The target is a NifU-like protein from Tenacibaculum, or possibly a single domain of it. The site considered here lies on its helices, and the binder is a nanobody (VHH) of 115 residues.

Target sequence: MSVETQSKVEKALEEIRPFLISDGGNIKLLSVENNIVKVQLEGACSGCSVNQMTLKNGVEATIKRHAPEIEEVINVA

Starting nanobody sequence: QVQLVESGGALVQPGGSLRLSCAASGFISDIHIDRWYRQAPGKEREWVAGMLVVIDKTSYEDSVKGRFTISRDDARNTVYLQMNSLKPEDTAVYYCNVRDDGEYWGQGTQVTVSS

Computed backbone of the complex, before any changes:
């Protein structure tokens, strides 16, 4: 894992975080290893609308835009 | 190349409403972020509202929450800012911003709230 890759991933999460916070949630970066990012979605809205599909559509896409070398983003429950 | 053109800025009385438009030309991906910023004379540009399009989530700066609404018409490739209960403090140039493969800005549209 490079310091540059981790910095890009952190920038991506900062872009997303306002949208999660306004809905009562947040996102935590757990690790960036072997071009795999592990995150933990926290305090989702009361309906818990953030799910695996939303992870692939929003979080993963944003991370890959910032760090194209990332191969997979995993949400650890 | 993405070009953004804002419109709808006007002079309105306190308590009034305006709807700003931001028409985009060129290709924008389905994972882009739409944002509105504003800059009052002598102040730094501040974020007002945003929309993460792929998951249809919005966020607002505290002072506009409940009064302003960001929305999008995908067919017209246009984002809107509905501004209600306008106050003199909302007077500013409002800028449209798109974060996609890069960051794109419009020219700004003047909103003035004064009696």
């Amino acid at each position: 894992m490079s310091v540059e890759t981790q910095s890009k991933v952190e920038k991506a999460l900062e872009e997303i975080r306002p949208f999660l916070i306004s809905d009562g949630g947040n996102i935590k970066l757990l690790s960036v290893e072997n071009n795999i990012v592990k995150v933990q979605l926290e305090g989702a809205c009361s309906g818990c609308s953030v799910n695996q599909m939303t992870l692939k559509n929003g979080v993963e896409a944003t991370i890959k835009r910032h760090a194209p070398e990332i191969e997979e983003v995993i949400n650890v429950a | 190349q993405v070009q953004l053109v804002e419109s709808g800025g006007a002079l309105v009385q306190p308590g009034g409403s305006l709807r700003l438009s931001c028409a985009a030309s060129g290709f924008i991906s389905d994972i882009h972020i739409d944002r509105w910023y504003r800059q009052a004379p002598g102040k730094e540009r501040e974020w007002v509202a945003g929309m993460l399009v792929v998951i249809d989530k919005t966020s607002y700066e505290d002072s506009v929450k409940g009064r302003f609404t960001i929305s999008r018409d995908d067919a017209r490739n246009t984002v809107y800012l509905q501004m209600n209960s306008l106050k003199p403090e909302d007077t500013a140039v409002y800028y449209c911003n798109v974060r996609d493969d890069g960051e794109y800005w419009g020219q700004g549209t003047q909103v003035t709230v004064s009696s």

Residues are numbered sequentially along each chain, without an antibody numbering scheme. However plausible they seem, the structures and binding effects that follow are computed, and none is measured. Every mutation is in the nanobody, and each mutant is compared with its parent, the best design up to that point. The first parent is the starting sequence, which has no reliable modelled placement on the target.

The first mutant carries Ser59Gln in CDR2, exchanging a small hydroxyl side chain, with no assignable contacts, for a longer amide. Computed binding goes down. The mutant's position on the target is also uncertain, so no particular interaction accounts for the loss.

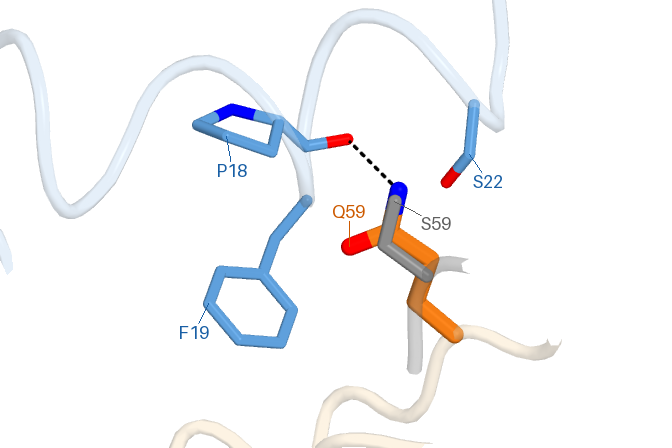
Ser59Gln with target Pro18, Phe19 and Ser22; in the close-ups the old side chain is gray, the new one orange and the target's residues blue. These views use one predicted model apiece and draw its polar contacts as dashes; the text counts only contacts that most of the models share.

Gly50Val puts a branched side chain at a CDR2 position that had none, and whose contacts are likewise unknown. The mutation is expected to hurt. No dependable pose emerges, although valine may demand room, or a backbone shape, that this position cannot offer.

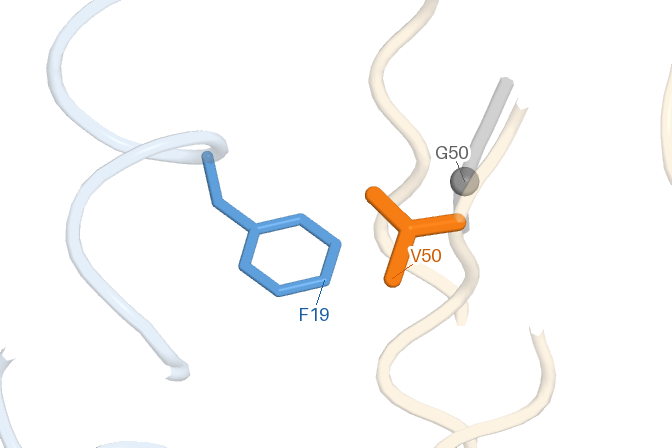
Gly50Val, shown with target Phe19.

In CDR3, Arg99Thr replaces a long, positive side chain, as yet without a known partner, with a short neutral one. Computed binding is essentially unchanged and the parent is retained. With neither design settled on the target, the comparison says little about what arginine could contribute in a defined interface.

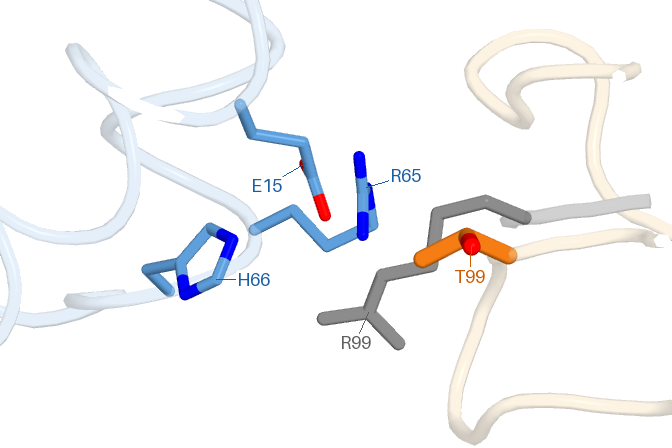
Arg99Thr, shown with target Glu15, Arg65 and His66.

Gly50Arg, Thr58Arg and Ser59Gly together add positive charge to CDR2 and remove the serine side chain, all at positions without established contacts. The combination is computed to be unfavorable. The complex remains poorly defined, and the loss cannot be divided among the mutations.

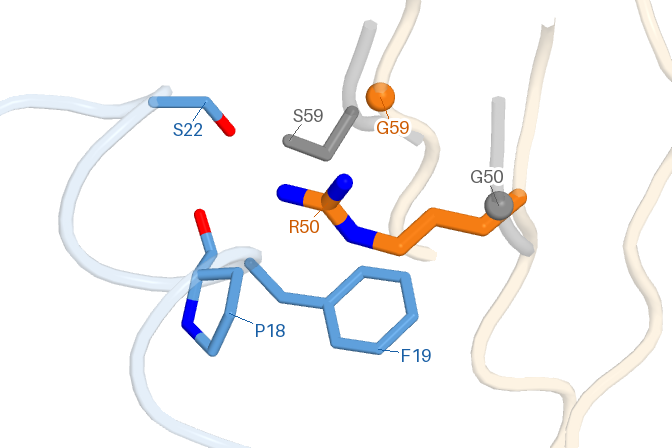
Ser59Gly and Gly50Arg, shown with target Pro18, Phe19 and Ser22.

Thr58Ser keeps the hydroxyl of this CDR2 residue, whose partners are unknown, and removes a methyl group. It makes little difference to computed binding and is not adopted. So conservative a change leaves the nanobody's placement as uncertain as before.

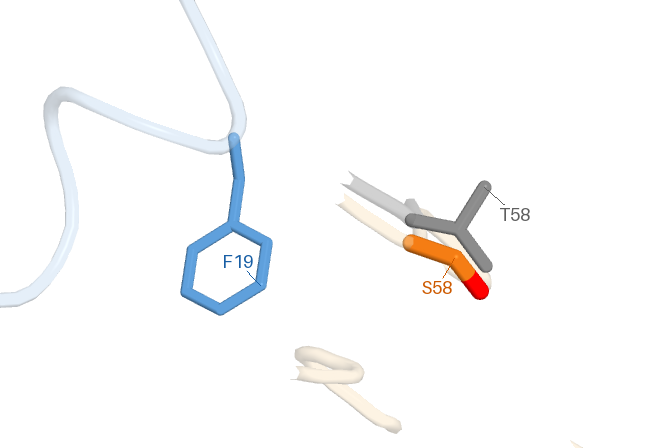
Thr58Ser, shown with target Phe19.

Leu52Trp, also in CDR2, exchanges an aliphatic residue with no assigned contacts for a large aromatic one. Computed binding goes up sharply, and this mutant becomes the parent. The nanobody now has a defined pose, in which Trp52 packs against target Ile16, Phe19, Leu55, Gly58 and Val59 and forms a hydrogen bond to target Thr62. The indole appears well suited to this patch: its broad face covers hydrophobic side chains and the space left open by a helical glycine, while its NH can donate to a neighboring hydroxyl.

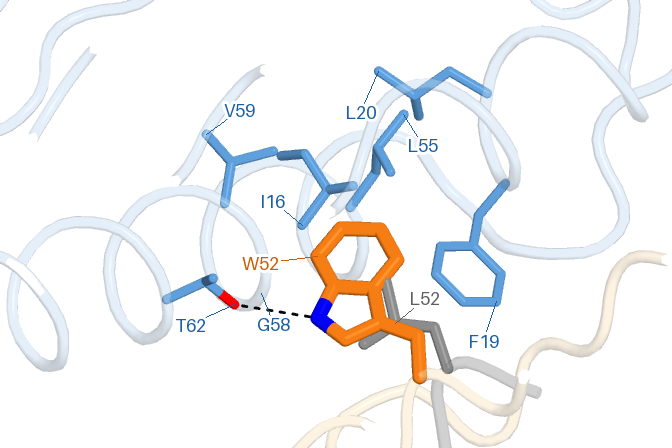
Leu52Trp, shown with target Ile16, Phe19, Leu20, Leu55, Gly58, Val59 and Thr62.

Arg99Glu reverses the charge of a residue that, in this parent, lies against target Glu15 and His66, making a salt bridge with the former and a hydrogen bond with the latter. The reversal is expected to hurt. Glu99 still touches both, but brings its negative charge close to that of Glu15, and nanobody Asp101 loses its packing against target Arg65. Replacing attraction with repulsion probably contributes to the loss.

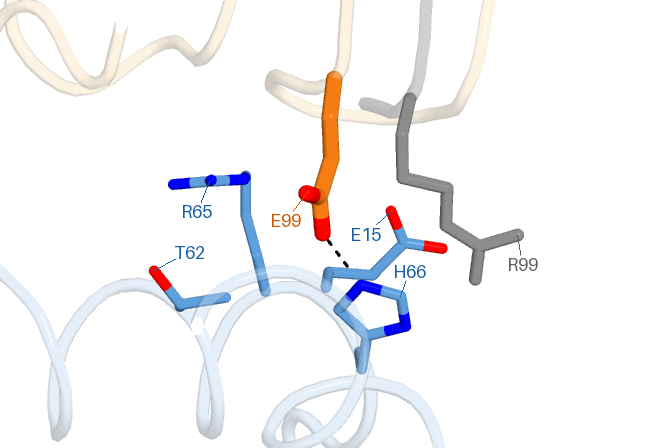
Arg99Glu, shown with target Glu15, Thr62, Arg65 and His66.

The next mutant combines Gly50Asn, Thr58Ile and Asp101Thr. In the parent, Gly50 grazes target Phe19, Thr58 lightly touches target Phe19 and Ser22, and Asp101 rests against target Arg65. Computed binding falls steeply, and the defined pose is lost. Crowding beside Phe19 and removal of an acid near Arg65 are both possible causes, which this mutant cannot separate.

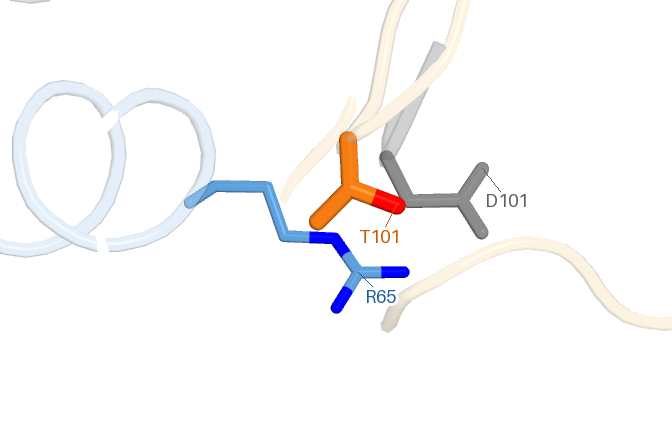
Asp101Thr with target Arg65, the mutant being laid onto the parent's pose.

Arg35Ile, in CDR1, replaces an arginine that forms a salt bridge with target Glu15 with a branched hydrophobic residue. The mutation is computed to be favorable and is carried forward. Ile35 has no persistent contact with the target, but neighboring interactions shift. Nanobody Ile31 and Asp100 gain backbone hydrogen bonds with target Arg65, while the Asp100 salt bridge and Asp101 packing with that arginine disappear, as does the hydrogen bond from nanobody Arg99 to target His66. These exchanges do not clearly explain the gain, which may arise indirectly from how the loops settle.

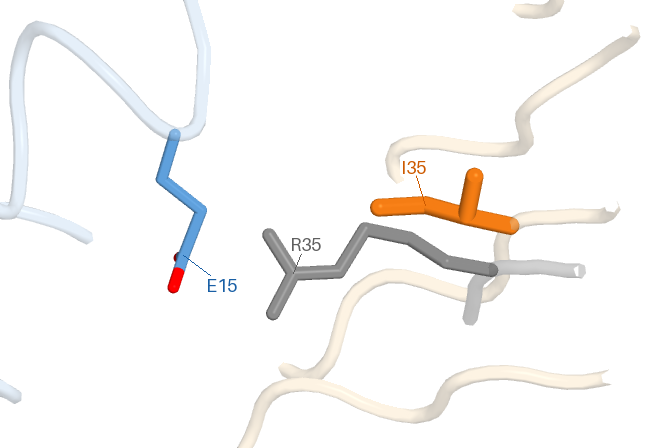
Arg35Ile, shown with target Glu15.

His32Leu in CDR1 is then combined with Ser59Ala and Arg99Glu. His32 only brushes target Arg65, Ser59 packs against target Phe19 and hydrogen-bonds to target Ser22, and Arg99 lies against target Glu15. Together the mutations lower computed binding. Leu32 packs against target Thr62 and Arg65, Ala59 keeps only the Phe19 contact, and Glu99 again sits near the like charge of Glu15. The backbone hydrogen bond with Arg65 passes from nanobody Ile31, which also loses its packing there, to Asp30, and nanobody Glu103 gains a salt bridge with target Lys11. Arg99Glu is the likeliest liability, since it was unfavorable alone.

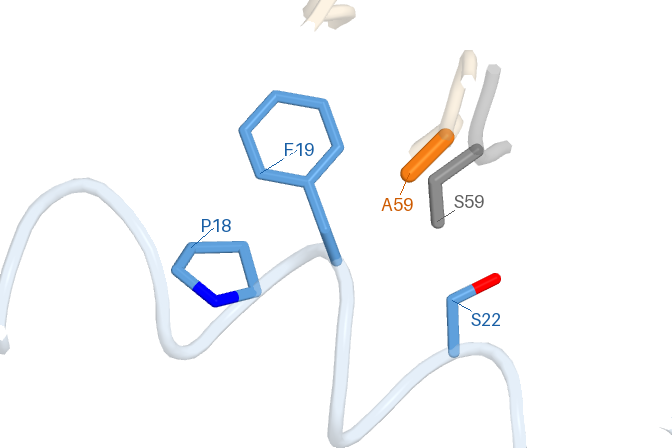
Ser59Ala, shown with target Pro18, Phe19 and Ser22.

Ile33Lys, Gly50Ile and Val54Glu alter CDR1 and CDR2 at once. Ile33 packs against target Glu15 and Phe19, whereas Gly50 only skims target Phe19, and Val54 target Gly58 and Ala61. The set is expected to hurt severely, and no reliable pose remains. New charges at the margins of a hydrophobic patch could be costly to shield from water, and added bulk at position 50 could obstruct the approach to Phe19, but none of these effects is isolated.

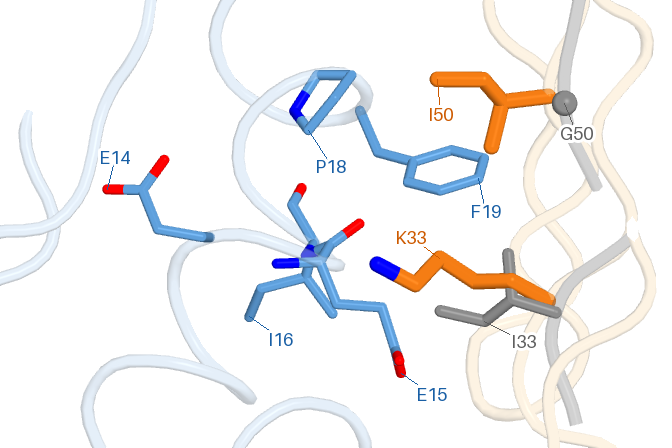
Ile33Lys and Gly50Ile with target Glu14, Glu15, Ile16, Pro18 and Phe19, the mutant being laid onto the parent's pose.

His32Leu and Ser59Ala are next joined by Gly102Asp in CDR3. As before, His32 is marginally in contact with target Arg65 and Ser59 engages target Phe19 and Ser22; Gly102 has no stable partner. Computed binding goes up, and all three mutations enter the parent. Leu32 packs against target Thr62 and Arg65, Ala59 stays against Phe19, and Asp102 makes no lasting contact. Nanobody Asp30 gains a backbone hydrogen bond with Arg65 and, along with Asp101, packs against it, while the interactions of Ile31 and Asp100 with that residue are lost.

Leucine plausibly suits the methyl group of Thr62 and the aliphatic stem of Arg65, although no single mutation can be credited. The earlier mutant containing His32Leu and Ser59Ala differs only in having Arg99Glu instead of Gly102Asp, so the opposite outcomes reflect a cost of Glu99, a benefit of Asp102, or both.

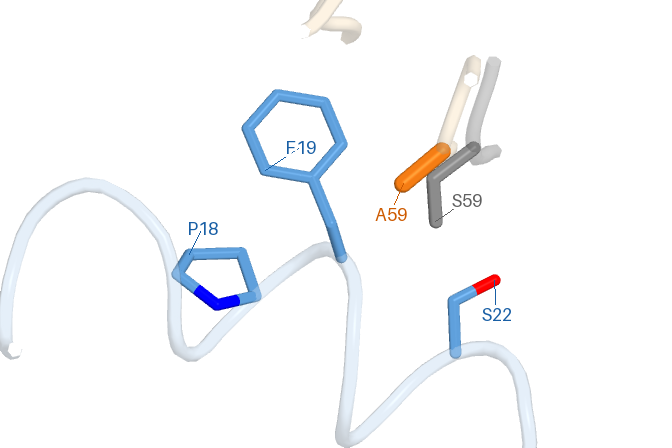
Ser59Ala, shown with target Pro18, Phe19 and Ser22.

Arg99Glu is now made alone in this parent, where Arg99 both packs against target Glu15 and forms a salt bridge with it. The result is computed to be unfavorable. This time Glu99 packs and pairs with target Arg65, and nanobody Leu32 gains contact with target Ala61, but nanobody Asp30 and Asp101 no longer pack against Arg65. Repulsion from Glu15 therefore cannot be the whole explanation. The new salt bridge seems a poor exchange for the original one and the surrounding packing.

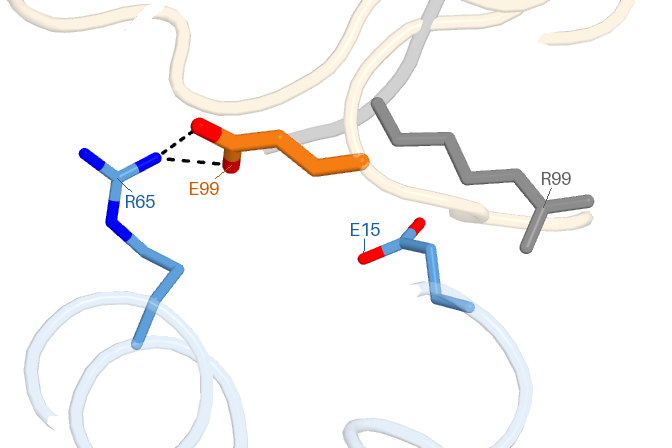
Arg99Glu, shown with target Glu15 and Arg65.

Leu32His, Trp52Leu and Ala59Ser restore starting residues. Leu32 lies on target Thr62 and Arg65, and Ala59 on target Phe19; Trp52 covers target Ile16, Phe19, Gly58 and Val59 and hydrogen-bonds to Thr62. A large drop in computed binding follows. His32 has no steady partner, and Leu52 reaches only Ile16 and Phe19. Ser59 keeps the Phe19 contact and adds a hydrogen bond to the backbone of target Pro18. Nanobody Ile31 takes over from Asp30 and Asp101 at Arg65, and nanobody Ile55 meets target Leu55. Given its earlier effect alone, the missing tryptophan probably accounts for much of the loss.

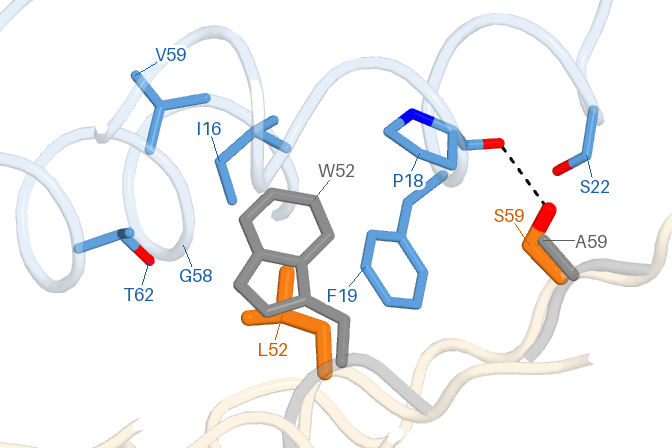
Trp52Leu and Ala59Ser, shown with target Ile16, Pro18, Phe19, Ser22, Gly58, Val59 and Thr62.

Asp34Ile removes a negative charge from a CDR1 position that makes no sustained contact with the target. It is expected neither to help nor to hurt appreciably, and the parent stands. Ile34 is equally uninvolved, consistent with a side chain outside the interface.

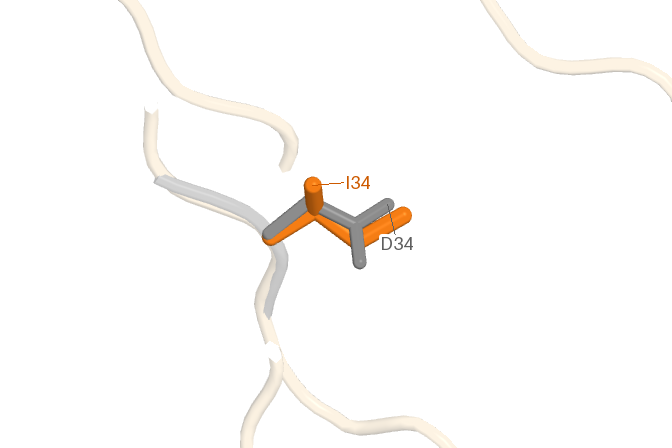
Asp34Ile, with no target residue close enough to be drawn.

Ile31Trp enlarges a CDR1 residue that just reaches target Arg65. Computed binding goes down. Trp31 finds no stable contact, so its extra hydrophobic surface appears to go unused. The loss of so slight a contact is an incomplete explanation, and a disturbance of the loop is possible.

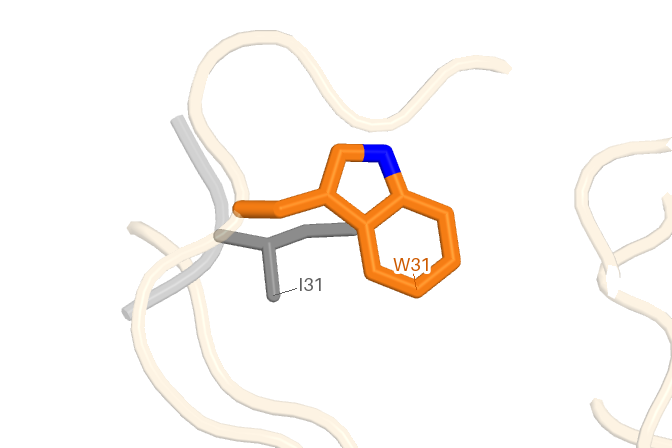
Ile31Trp, with no target residue close enough to be drawn.

Asp30Phe places an aromatic ring at the adjacent position, where aspartate packs against target Arg65 and shares a backbone hydrogen bond with it. Computed binding holds about level, and the mutation is not kept. Phe30 preserves the packing without the hydrogen bond, while nanobody Asp100 and Asp101 form salt bridges with Arg65. This arginine appears able to accept alternative partners at little net cost.

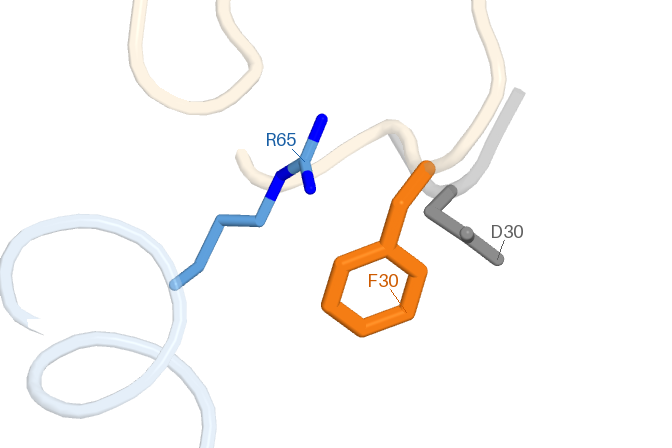
Asp30Phe, shown with target Arg65.

Gly50Glu, Ile55Thr and Glu103Asp are introduced together. Gly50 is in glancing contact with target Phe19, Ile55 in CDR2 packs against target Thr54, and Glu103 in CDR3 is at the edge of contact with target Lys11. The combination is computed to be strongly unfavorable, and the nanobody no longer has a dependable placement. An acid beside Phe19 is a plausible cause, as is reduced hydrophobic packing at Thr54. Every mutant that replaces Gly50 has fared worse, although only valine was examined alone.

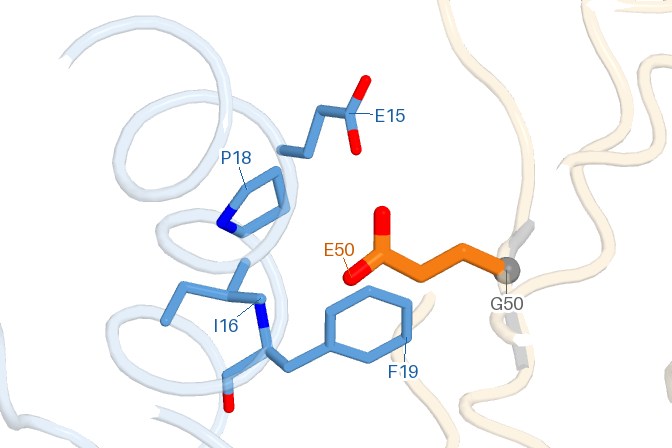
Gly50Glu with target Glu15, Ile16, Pro18 and Phe19, the mutant being laid onto the parent's pose.

Leu32Tyr, Ile33Lys and Trp52Met change residues that pack directly on the helices. Leu32 contacts target Thr62 and Arg65, Ile33 contacts target Glu15 and Phe19, and Trp52 spans target Ile16, Phe19, Gly58 and Val59 while hydrogen-bonding to Thr62. Computed binding goes down by a wide margin. Tyr32 makes no stable contact, and Lys33 merely grazes Glu15, forming no salt bridge. Met52 packs against Ile16, Phe19 and Thr62 but lacks the hydrogen bond.

Nanobody Val54 and Ile55 now pack against target Gly58, and Ile55 also against target Leu55, while Asp30 loses its hold on target Arg65 and framework Trp47 leaves target Pro18. Methionine, like leucine, seems unable to cover the patch as indole does, though the accompanying mutations may share the blame.

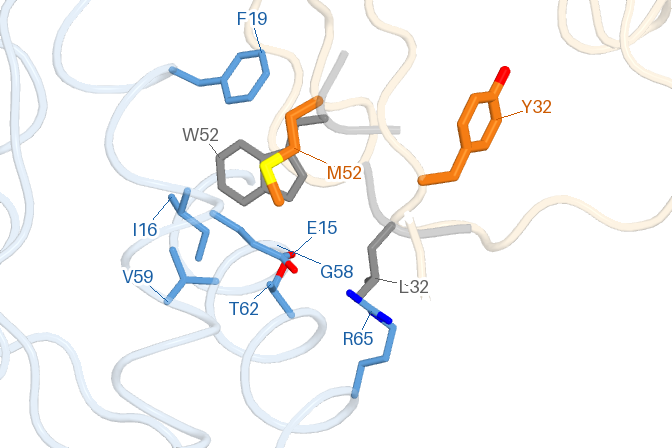
Trp52Met and Leu32Tyr, shown with target Glu15, Ile16, Phe19, Gly58, Val59, Thr62 and Arg65.

The best design overall carries His32Leu, Arg35Ile, Leu52Trp, Ser59Ala and Gly102Asp. Its predicted binding is far better than that of the starting nanobody, and its interface is modelled with moderate confidence.

Final nanobody sequence: QVQLVESGGALVQPGGSLRLSCAASGFISDILIDIWYRQAPGKEREWVAGMWVVIDKTAYEDSVKGRFTISRDDARNTVYLQMNSLKPEDTAVYYCNVRDDDEYWGQGTQVTVSS

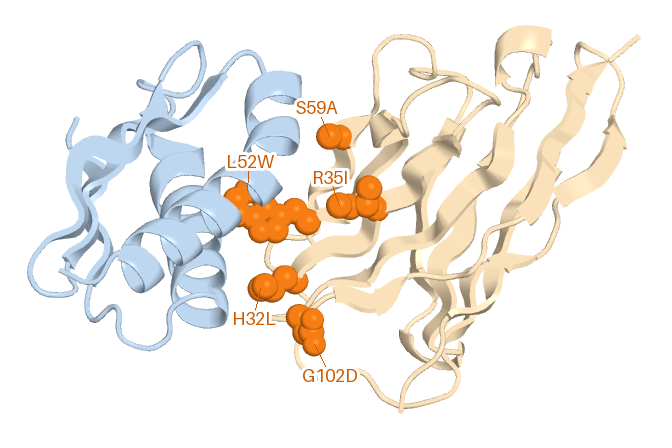
The whole final complex, with the target in pale blue, the nanobody in pale orange and the side chains that differ from the start as orange spheres.

Above all, the predictions favor a large aromatic side chain over the hydrophobic patch formed by target Ile16, Phe19, Gly58 and Val59, with a hydrogen bond to target Thr62. Tryptophan at nanobody position 52 supplies both. Target Phe19 is further enclosed by nanobody Ile33, Trp47, Ala59 and the stem of Lys57, with Trp47 also resting on target Pro18. Nanobody Leu32 and Ile55 extend the nonpolar packing to target Thr62 and Thr54, respectively. The evidence for these supporting residues is weaker, since it comes from combined mutations or from the structure alone.

Around this core, the modelled interface pairs nanobody Arg99 with target Glu15 and nanobody Lys57 with target Asp23, while nanobody Asp30, Leu32 and Asp101 gather around target Arg65. Not every salt bridge is worth keeping, since isoleucine is preferred to arginine at nanobody position 35, and positions 30 and 34 each tolerate a hydrophobic replacement. The predictions argue against glutamate at nanobody position 99, tryptophan at 31 and, from combined mutants, lysine at 33 or a smaller residue at 52. They also favor leaving position 50, next to target Phe19, as glycine.